Substitutions in a nanobody designed against an S4 domain-containing protein

The target was an RNA-binding S4 domain-containing protein from Eubacteriales: MEKQEKEIIIKTEYIKLDSFLKLSNICSSGGEAKMRILDGEFKVDGEVCLQRGKKLRPGMKVNAEGAEYIIKAEENKP

The starting nanobody was: EVQLVESGGGLVQTGGSLRLSCTASGSILIFNLMGWYRQVPGTQYELVAGILRSGIPSYEDSVKGRFTISRDNAKNTLYLQMNSLKPEDTGMYYCAGFDRRLNLESWGQGTQVTVSS

Predicted starting complex, target first:
């Protein structure tokens, strides 16, 4: 399976892991995100993360569903 | 139904250590995830440390390097070693086990941890 790389732009200082999963359309609800996080389906910066409130800041990476997502800050933030 | 019973809580000074134990009435390997949740009164439960059936642990950022989760499958017991304790670690600690595919969710009664200045 080929590795895919994707970018997610955030407008805030950070985004929580469960919110990121909804924003990226990996999960359709907070309940789905909670359960899949607790199943160990996601990594943050290469490590399995079980904390749904994990703060994701620009430069951090999330591995999900065979893809790697890079968190990026919104350019020219007012 | 697997029952979980915590022990090891208590009063300790800042910088001290405690070891929490969670003994199960049956095999803990029926859970895909076991972990320790913490609740400060009036707040949500937080997963402080968890361990997957595979043995992979995961820790909340504020406890990394200070807390260690482990288990003894032969004794059906989950442990939390808590070092360098801080007043903000004060709370009720619950042992919990989950398996999504089997729709399993078990909780202990909780054990109080109080860290004094």
């Amino acid at each position: 399976m080929e590795k895919q790389e994707k970018e997610i732009i955030i407008k805030t200082e950070y985004i929580k892991l469960d919110s990121f999963l909804k924003l990226s359309n990996i999960c359709s609800s907070g309940g789905e995100a909670k359960m899949r996080i607790l199943d160990g389906e996601f990594k943050v910066d290469g490590e399995v993360c079980l904390q749904r409130g994990k703060k994701l800041r620009p430069g951090m990476k999330v591995n999900a569903e065979g893809a790697e997502y890079i968190i990026k800050a919104e350019e020219n933030k007012p | 139904e697997v029952q979980l019973v915590e022990s090891g809580g208590g009063l300790v000074q800042t910088g001290g250590s405690l070891r929490l134990s969670c003994t199960a009435s049956g095999s803990i390997l029926i859970f895909n995830l076991m972990g320790w949740y913490r609740q400060v009164p009036g707040t949500q439960y937080e997963l402080v440390a968890g361990i997957l059936r595979s043995g992979i642990p995961s820790y909340e950022d504020s406890v990394k390097g200070r807390f260690t989760i482990s288990r003894d499958n032969a004794k059906n017991t989950l442990y939390l070693q808590m070092n360098s304790l801080k007043p903000e670690d004060t709370g009720m600690y619950y042992c919990a086990g989950f398996d999504r595919r089997l729709n399993l969710e078990s909780w202990g009664q909780g054990t109080q941890v109080t860290v004094s200045s």

The site comprised a helical stretch of the target (Lys34, Met35, Arg36, Leu38, Asp39) and loop residues (Gly40, Glu41, Glu47 to Gln51, Lys54). At the start, the binder's CDR1 and CDR3 met the helix, while CDR2 and the nearby framework lay against the loop around Leu50. Residues are numbered sequentially along each chain, not by an antibody scheme. All structures and effects on binding were computed, reflecting a model's judgement of the interface rather than measurement. Each variant was built on, and compared with, the best design so far.

(1) G50A/S58T altered the binder's Gly50, which grazed target Leu50, and Ser58 in CDR2. The serine hydrogen-bonded to the target's Gln51 and the backbone of Val48 and Leu50, and also packed against Leu50. The pair was predicted to be severely damaging. No reliable pose emerged. Each substitution added a methyl group near the target loop, so crowding was plausible, though neither could be singled out.

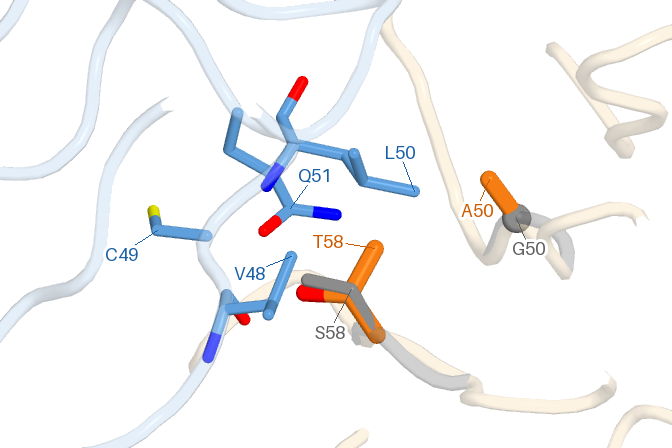
G50A/S58T laid onto the earlier pose beside target Val48 to Gln51, with old side chains gray, new ones orange and target residues blue. Here and below, any dashes link polar atoms that lie close in one sampled model; the description keeps to bonds found in a majority of the models.

(2) S58N replaced the same loop-bonding serine with a longer amide. The variant underperformed badly in silico. The model could not place it with confidence, leaving no contacts to explain the result.

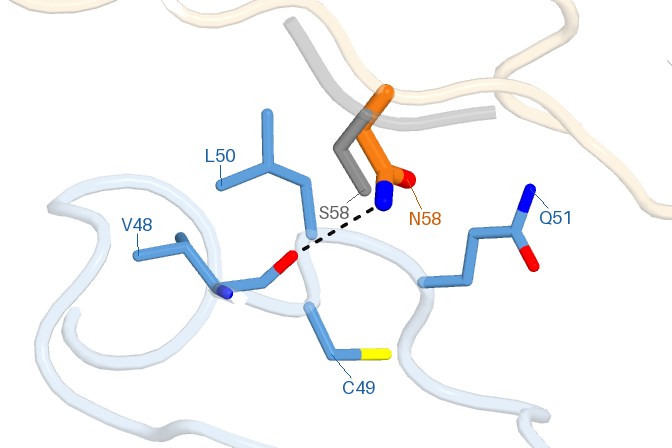
S58N with target Val48, Cys49, Leu50 and Gln51.

(3) R100W replaced the CDR3 arginine that lay against target Met35 and Asp39 and formed salt bridges with Asp39 and Glu41. It was predicted to be harmful. Tryptophan packed against target Lys34 and Leu38 instead, and binder Asn32 gained a hydrogen bond to Asp39. These contacts apparently did not make up for removing a positive charge from an acidic patch.

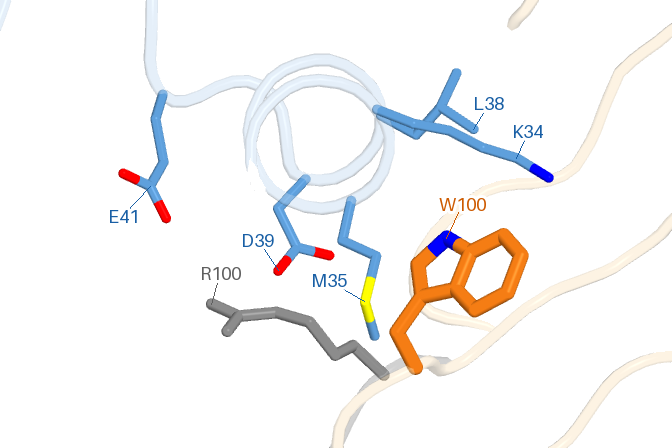
R100W with target Lys34, Met35, Leu38, Asp39 and Glu41.

(4) G50L put a branched hydrophobic side chain on the CDR2 glycine that just reached target Leu50. The predicted effect was highly damaging. No dependable pose was found, suggesting that the position had little room for a side chain.

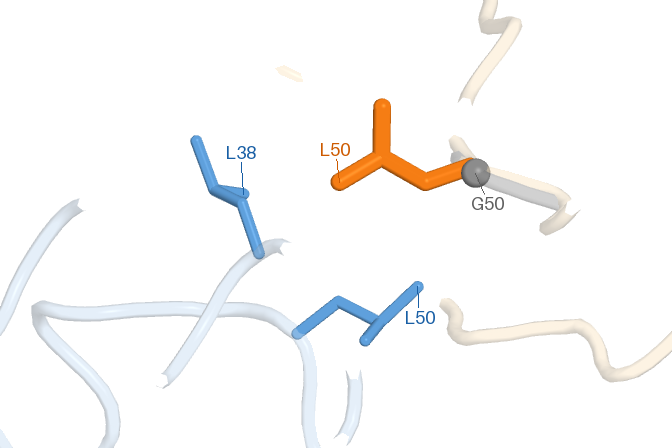
G50L with target Leu38 and Leu50.

(5) P57K changed a CDR2 proline that had no persistent contact with the target. This variant outperformed the starting design in silico and became the best design so far. Lys57 made no steady contact either, so any benefit was probably indirect. Removing proline's backbone constraint may have let the neighbouring Ile56 and Ser58 settle against the target loop.

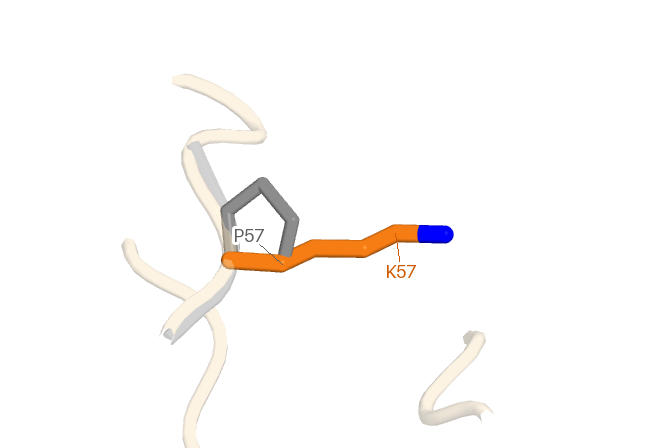
P57K, with no target residue close enough to be drawn.

(6) S58N/F98Y, made with Lys57 in place, changed the serine bonded to the target loop and a CDR3 phenylalanine that lacked steady contacts. The pair was predicted to be tolerated, with no clear gain, and was not kept. Asn58 preserved the backbone hydrogen bonds and Leu50 packing and reached target Cys49, but lost the bond to Gln51. Tyr98 packed against target Leu38, while binder Asn32 bonded to Asp39 and binder Leu47 met Gln51. Gains and losses may have cancelled.

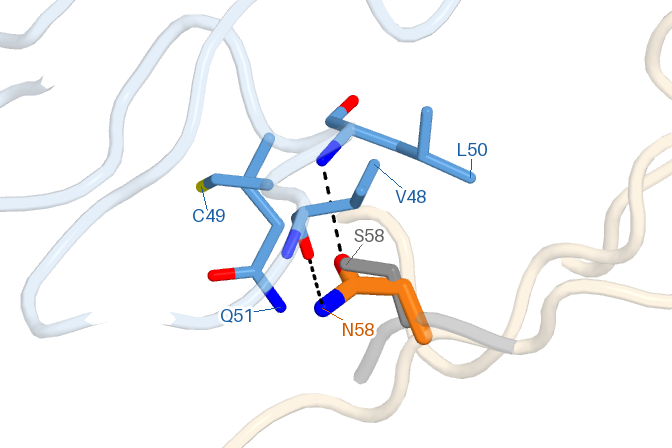
S58N, from the S58N/F98Y variant, with target Val48 to Gln51.

(7) L52I/I56E changed the CDR2 residues that rested on target Leu50 and Val48, respectively. The combination underperformed in silico. Both new side chains kept the same partners, so the contacts did not explain the decline. A carboxylate is a poor match for valine, but the altered branching at position 52 could also have mattered.

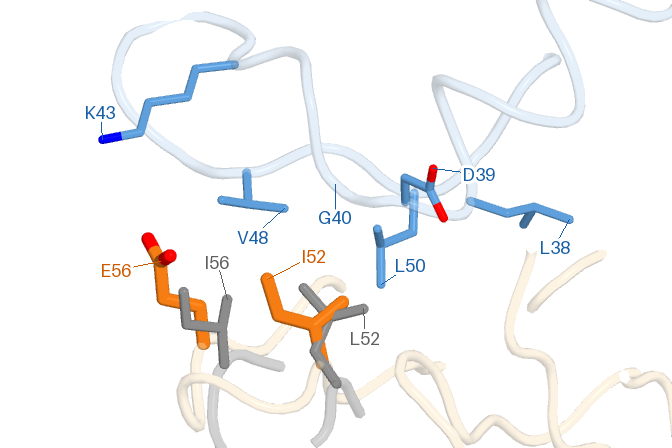
L52I/I56E with target Leu38, Asp39, Gly40, Lys43, Val48 and Leu50.

(8) G50D/L52M altered the binder's Gly50 and Leu52, which respectively brushed and packed against target Leu50. Together they were predicted to be very harmful. The complex had no trustworthy pose. Aspartate would bring bulk and charge beside a hydrophobic residue, in line with the earlier results at position 50, although the methionine's share was unknown.

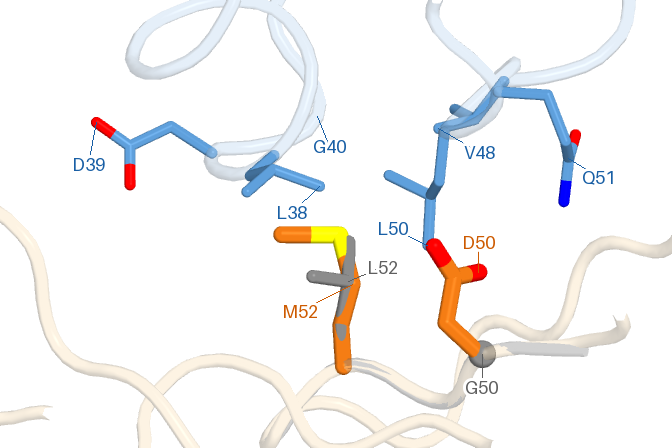
G50D/L52M laid onto the earlier pose, with target Leu38, Asp39, Gly40, Val48, Leu50 and Gln51.

(9) S58N was tested alone on the Lys57 design, where the serine still bonded to the target's loop backbone and Gln51. The prediction was that it was harmful. Asn58 made the same contacts as in variant 6, again without the Gln51 bond. Binder Asn32 bonded to target Asp39, and binder Leu47 and the Tyr59 backbone engaged Gln51. These additions evidently did not suffice, though the pose held, unlike in variant 2 with Pro57.

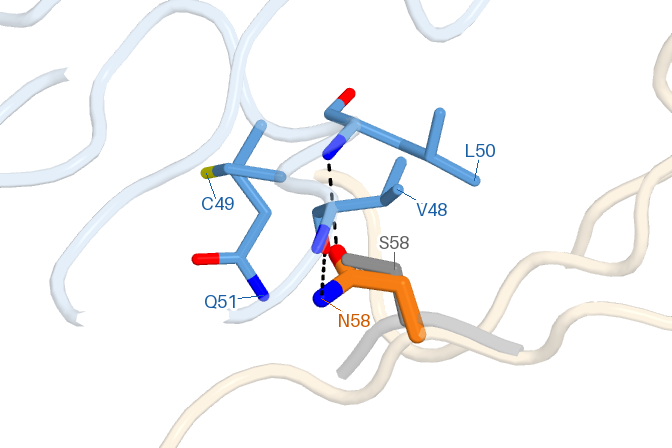
S58N on the Lys57 design, with target Val48 to Gln51.

(10) L33M/S58N combined the same substitution of the loop-bonding serine with a change to CDR1 Leu33, which packed against target Leu38. The pair was predicted to be advantageous and was carried forward with Lys57. Met33 touched both Leu38 and Leu50 of the target. Asn58 bonded to Gln51 as well as the loop backbone and packed against Cys49 and Leu50, and the Asn32 and Leu47 contacts reappeared. Only Met33 distinguished this variant from variant 9, so its longer, flexible side chain probably helped by linking the target's helix and loop.

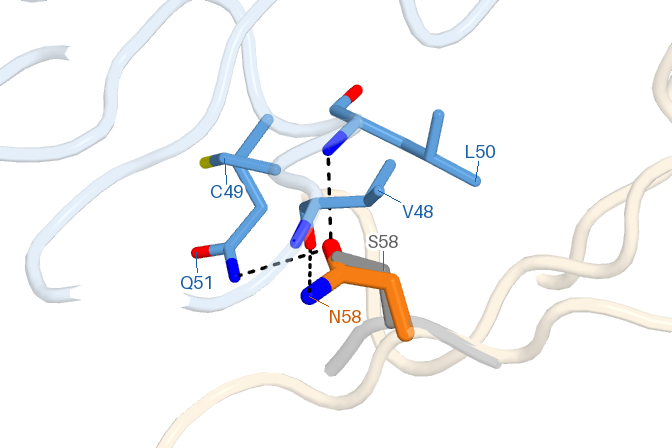
S58N, from the L33M/S58N variant, with target Val48 to Gln51.

(11) F98Y/R100K changed CDR3, where Phe98 now packed against target Leu38. Arg100 lay along target Met35, Arg36 and Asp39 and paired with Asp39 and Glu41, despite the like charge of Arg36. The variant fell far short of the best design so far in silico. Tyr98 stayed on Leu38, but Lys100 retained only the Asp39 salt bridge. Lysine probably could not match the reach and broad bonding surface of arginine's guanidinium group.

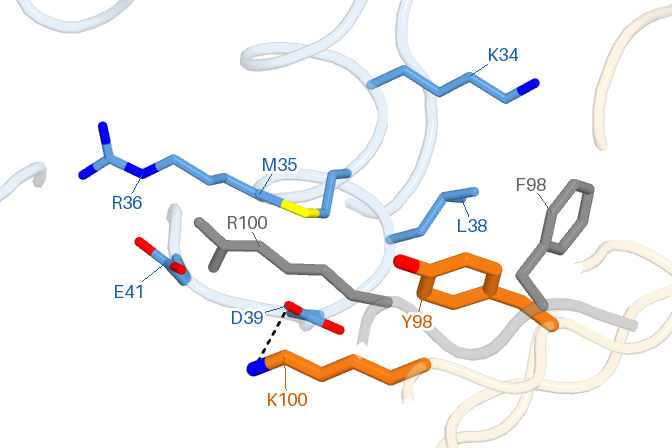
F98Y/R100K with target Lys34, Met35, Arg36, Leu38, Asp39 and Glu41.

(12) F98Y alone added a hydroxyl to the binder ring resting on target Leu38. It was predicted to be damaging, though less so than variant 11, which implicated R100K in that larger loss. The Leu38 contact persisted and offered no explanation. Tyrosine's effect seemed to depend on context, since variant 6 had fared better than variant 9.

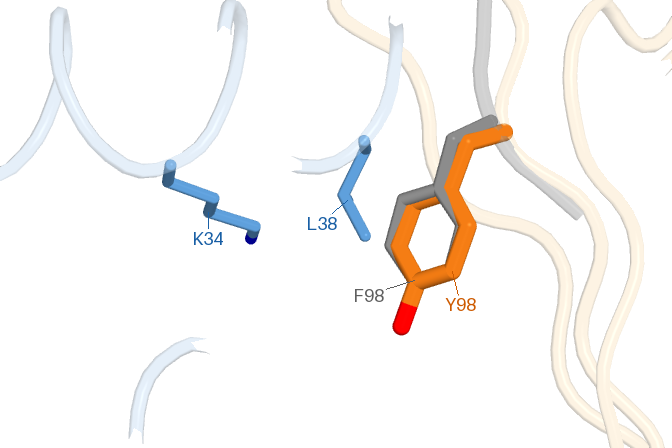
F98Y with target Lys34 and Leu38.

(13) M33I/L52R replaced the binder's Met33, which spanned target Leu38 and Leu50, and Leu52, which now touched Asp39 as well as Leu50. A large loss of binding was predicted. No credible pose remained. Isoleucine may have been too short to span the leucines, or arginine too large and polar beside Leu50.

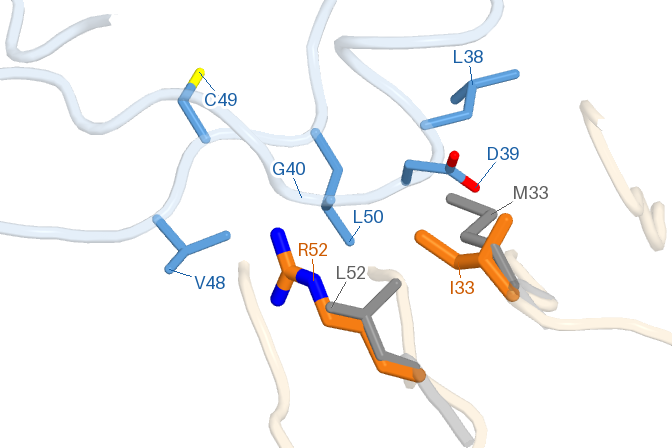
M33I/L52R laid onto the earlier pose, with target Leu38 to Gly40 and Val48 to Leu50.

(14) Y59F/E105L changed CDR2 Tyr59, whose backbone bonded to target Gln51, and CDR3 Glu105, which formed a salt bridge with target Lys34. The pair was predicted to be strongly harmful. Its pose was unresolved. Phenylalanine could in principle keep a backbone bond, whereas leucine could not pair with lysine, making E105L the likelier cause, although it was not tested alone.

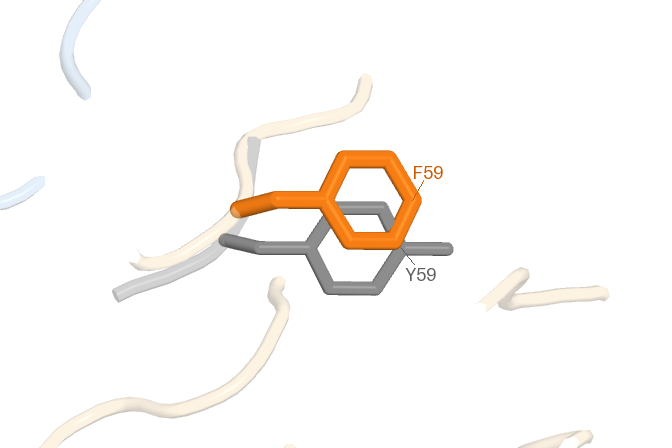
Y59F, with no target residue close enough to be drawn.

(15) L104S put a small polar residue in place of a CDR3 leucine with no lasting target contact. In silico, it underperformed by a wide margin. Ser104 made no steady contact either, but binder Phe98 and Glu105 gained packing against target Lys34, and Arg100 lost it against Met35. This rearrangement suggested that Leu104 supported the shape of CDR3.

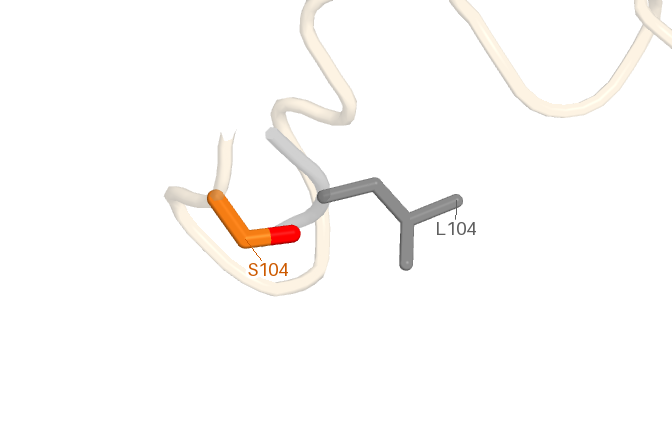
L104S, with no target residue close enough to be drawn.

(16) R101E reversed the charge of a CDR3 residue that did not consistently touch the target. It was predicted to be harmless but no improvement, and Arg101 was retained. Glu101 also stayed clear of the target, consistent with a side chain facing solvent.

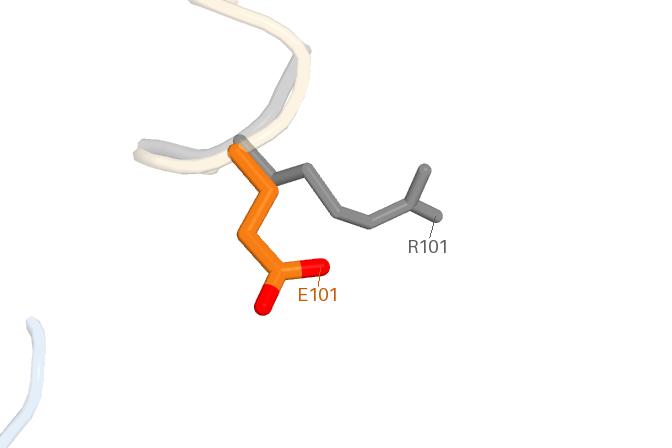
R101E, with no target residue close enough to be drawn.

(17) N32I/Y59R changed CDR1 Asn32, hydrogen-bonded to target Asp39, and CDR2 Tyr59, bonded through its backbone to target Gln51. These substitutions were predicted to be severely damaging. The model settled on no convincing pose. Isoleucine cannot donate a side-chain hydrogen bond, and losing the tyrosine ring may have disturbed CDR2, but the effects could not be separated.

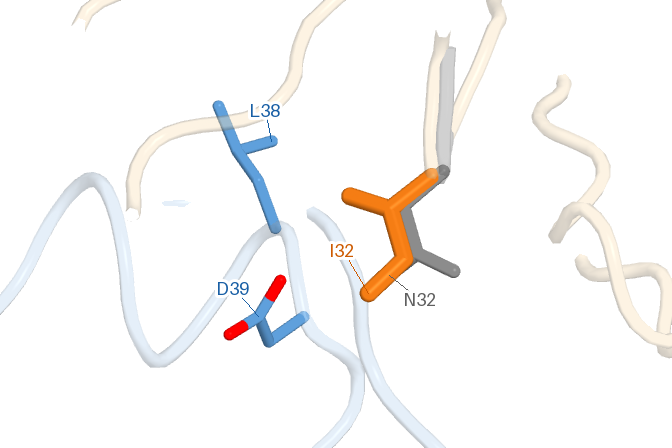
N32I laid onto the earlier pose, with target Leu38 and Asp39.

(18) D99I replaced a CDR3 aspartate that only skimmed target Met35. The variant underperformed in silico. Ile99 had no steady target contact. Binder Phe98 and Asn103 gained packing against Met35, while Asn32 lost its bond to Asp39, suggesting that the aspartate helped position the binder's loops.

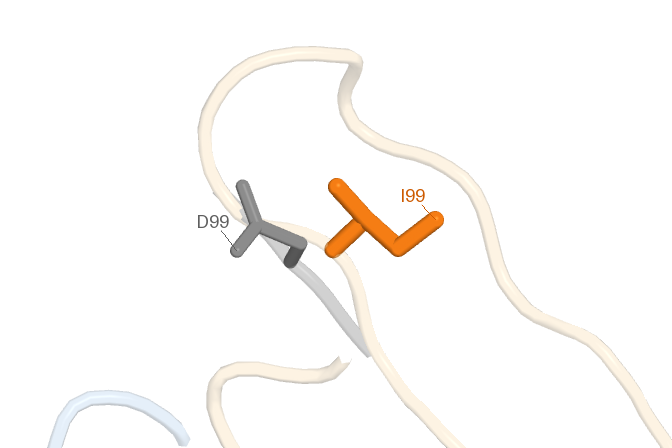
D99I, with no target residue close enough to be drawn.

The best design overall was variant 10, carrying L33M/P57K/S58N. It greatly outperformed the starting nanobody in silico, although its interface was predicted with only moderate confidence.

Its sequence was: EVQLVESGGGLVQTGGSLRLSCTASGSILIFNMMGWYRQVPGTQYELVAGILRSGIKNYEDSVKGRFTISRDNAKNTLYLQMNSLKPEDTGMYYCAGFDRRLNLESWGQGTQVTVSS

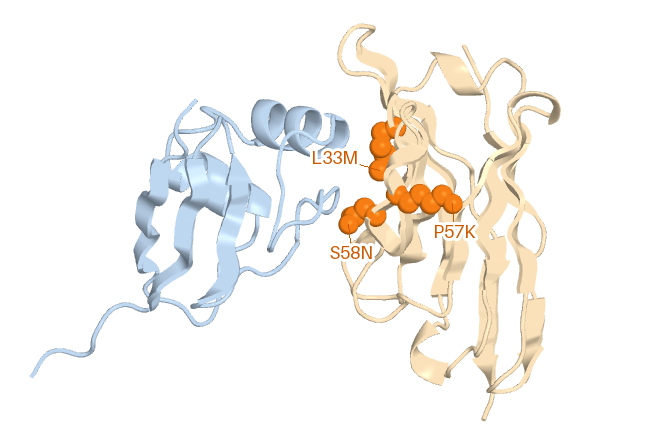
The final complex, with the target pale blue, the binder pale orange and the side chains that differ from the start as orange spheres.

At the target's hydrophobic centre, the predictions favored nonpolar binder side chains: a flexible Met33 across Leu38 and Leu50, Phe98 on Leu38, Leu47 and Leu52 on Leu50, and Ile56 on Val48. The target's loop backbone and Gln51 called for a small hydrogen-bonding residue at binder position 58. Asparagine there was part of an improvement only alongside Met33 and Lys57, and lysine was preferred to proline at position 57.

Around this centre, the predictions favored complementary polar groups, above all the binder's Arg100 against target Asp39 and Glu41. The final model also paired binder Asn32 with Asp39, Glu105 with Lys34, Asp61 with Lys54 and Lys64 with Glu47, though none of these was tested alone. The predictions argued against adding a side chain at binder Gly50, placing lysine or tryptophan at position 100, and replacing Leu104 with serine or Asp99 with isoleucine, as those residues appeared to shape CDR3. Variants that put a charge at binder position 52 or 56 also fared poorly in silico, though each carried a second substitution.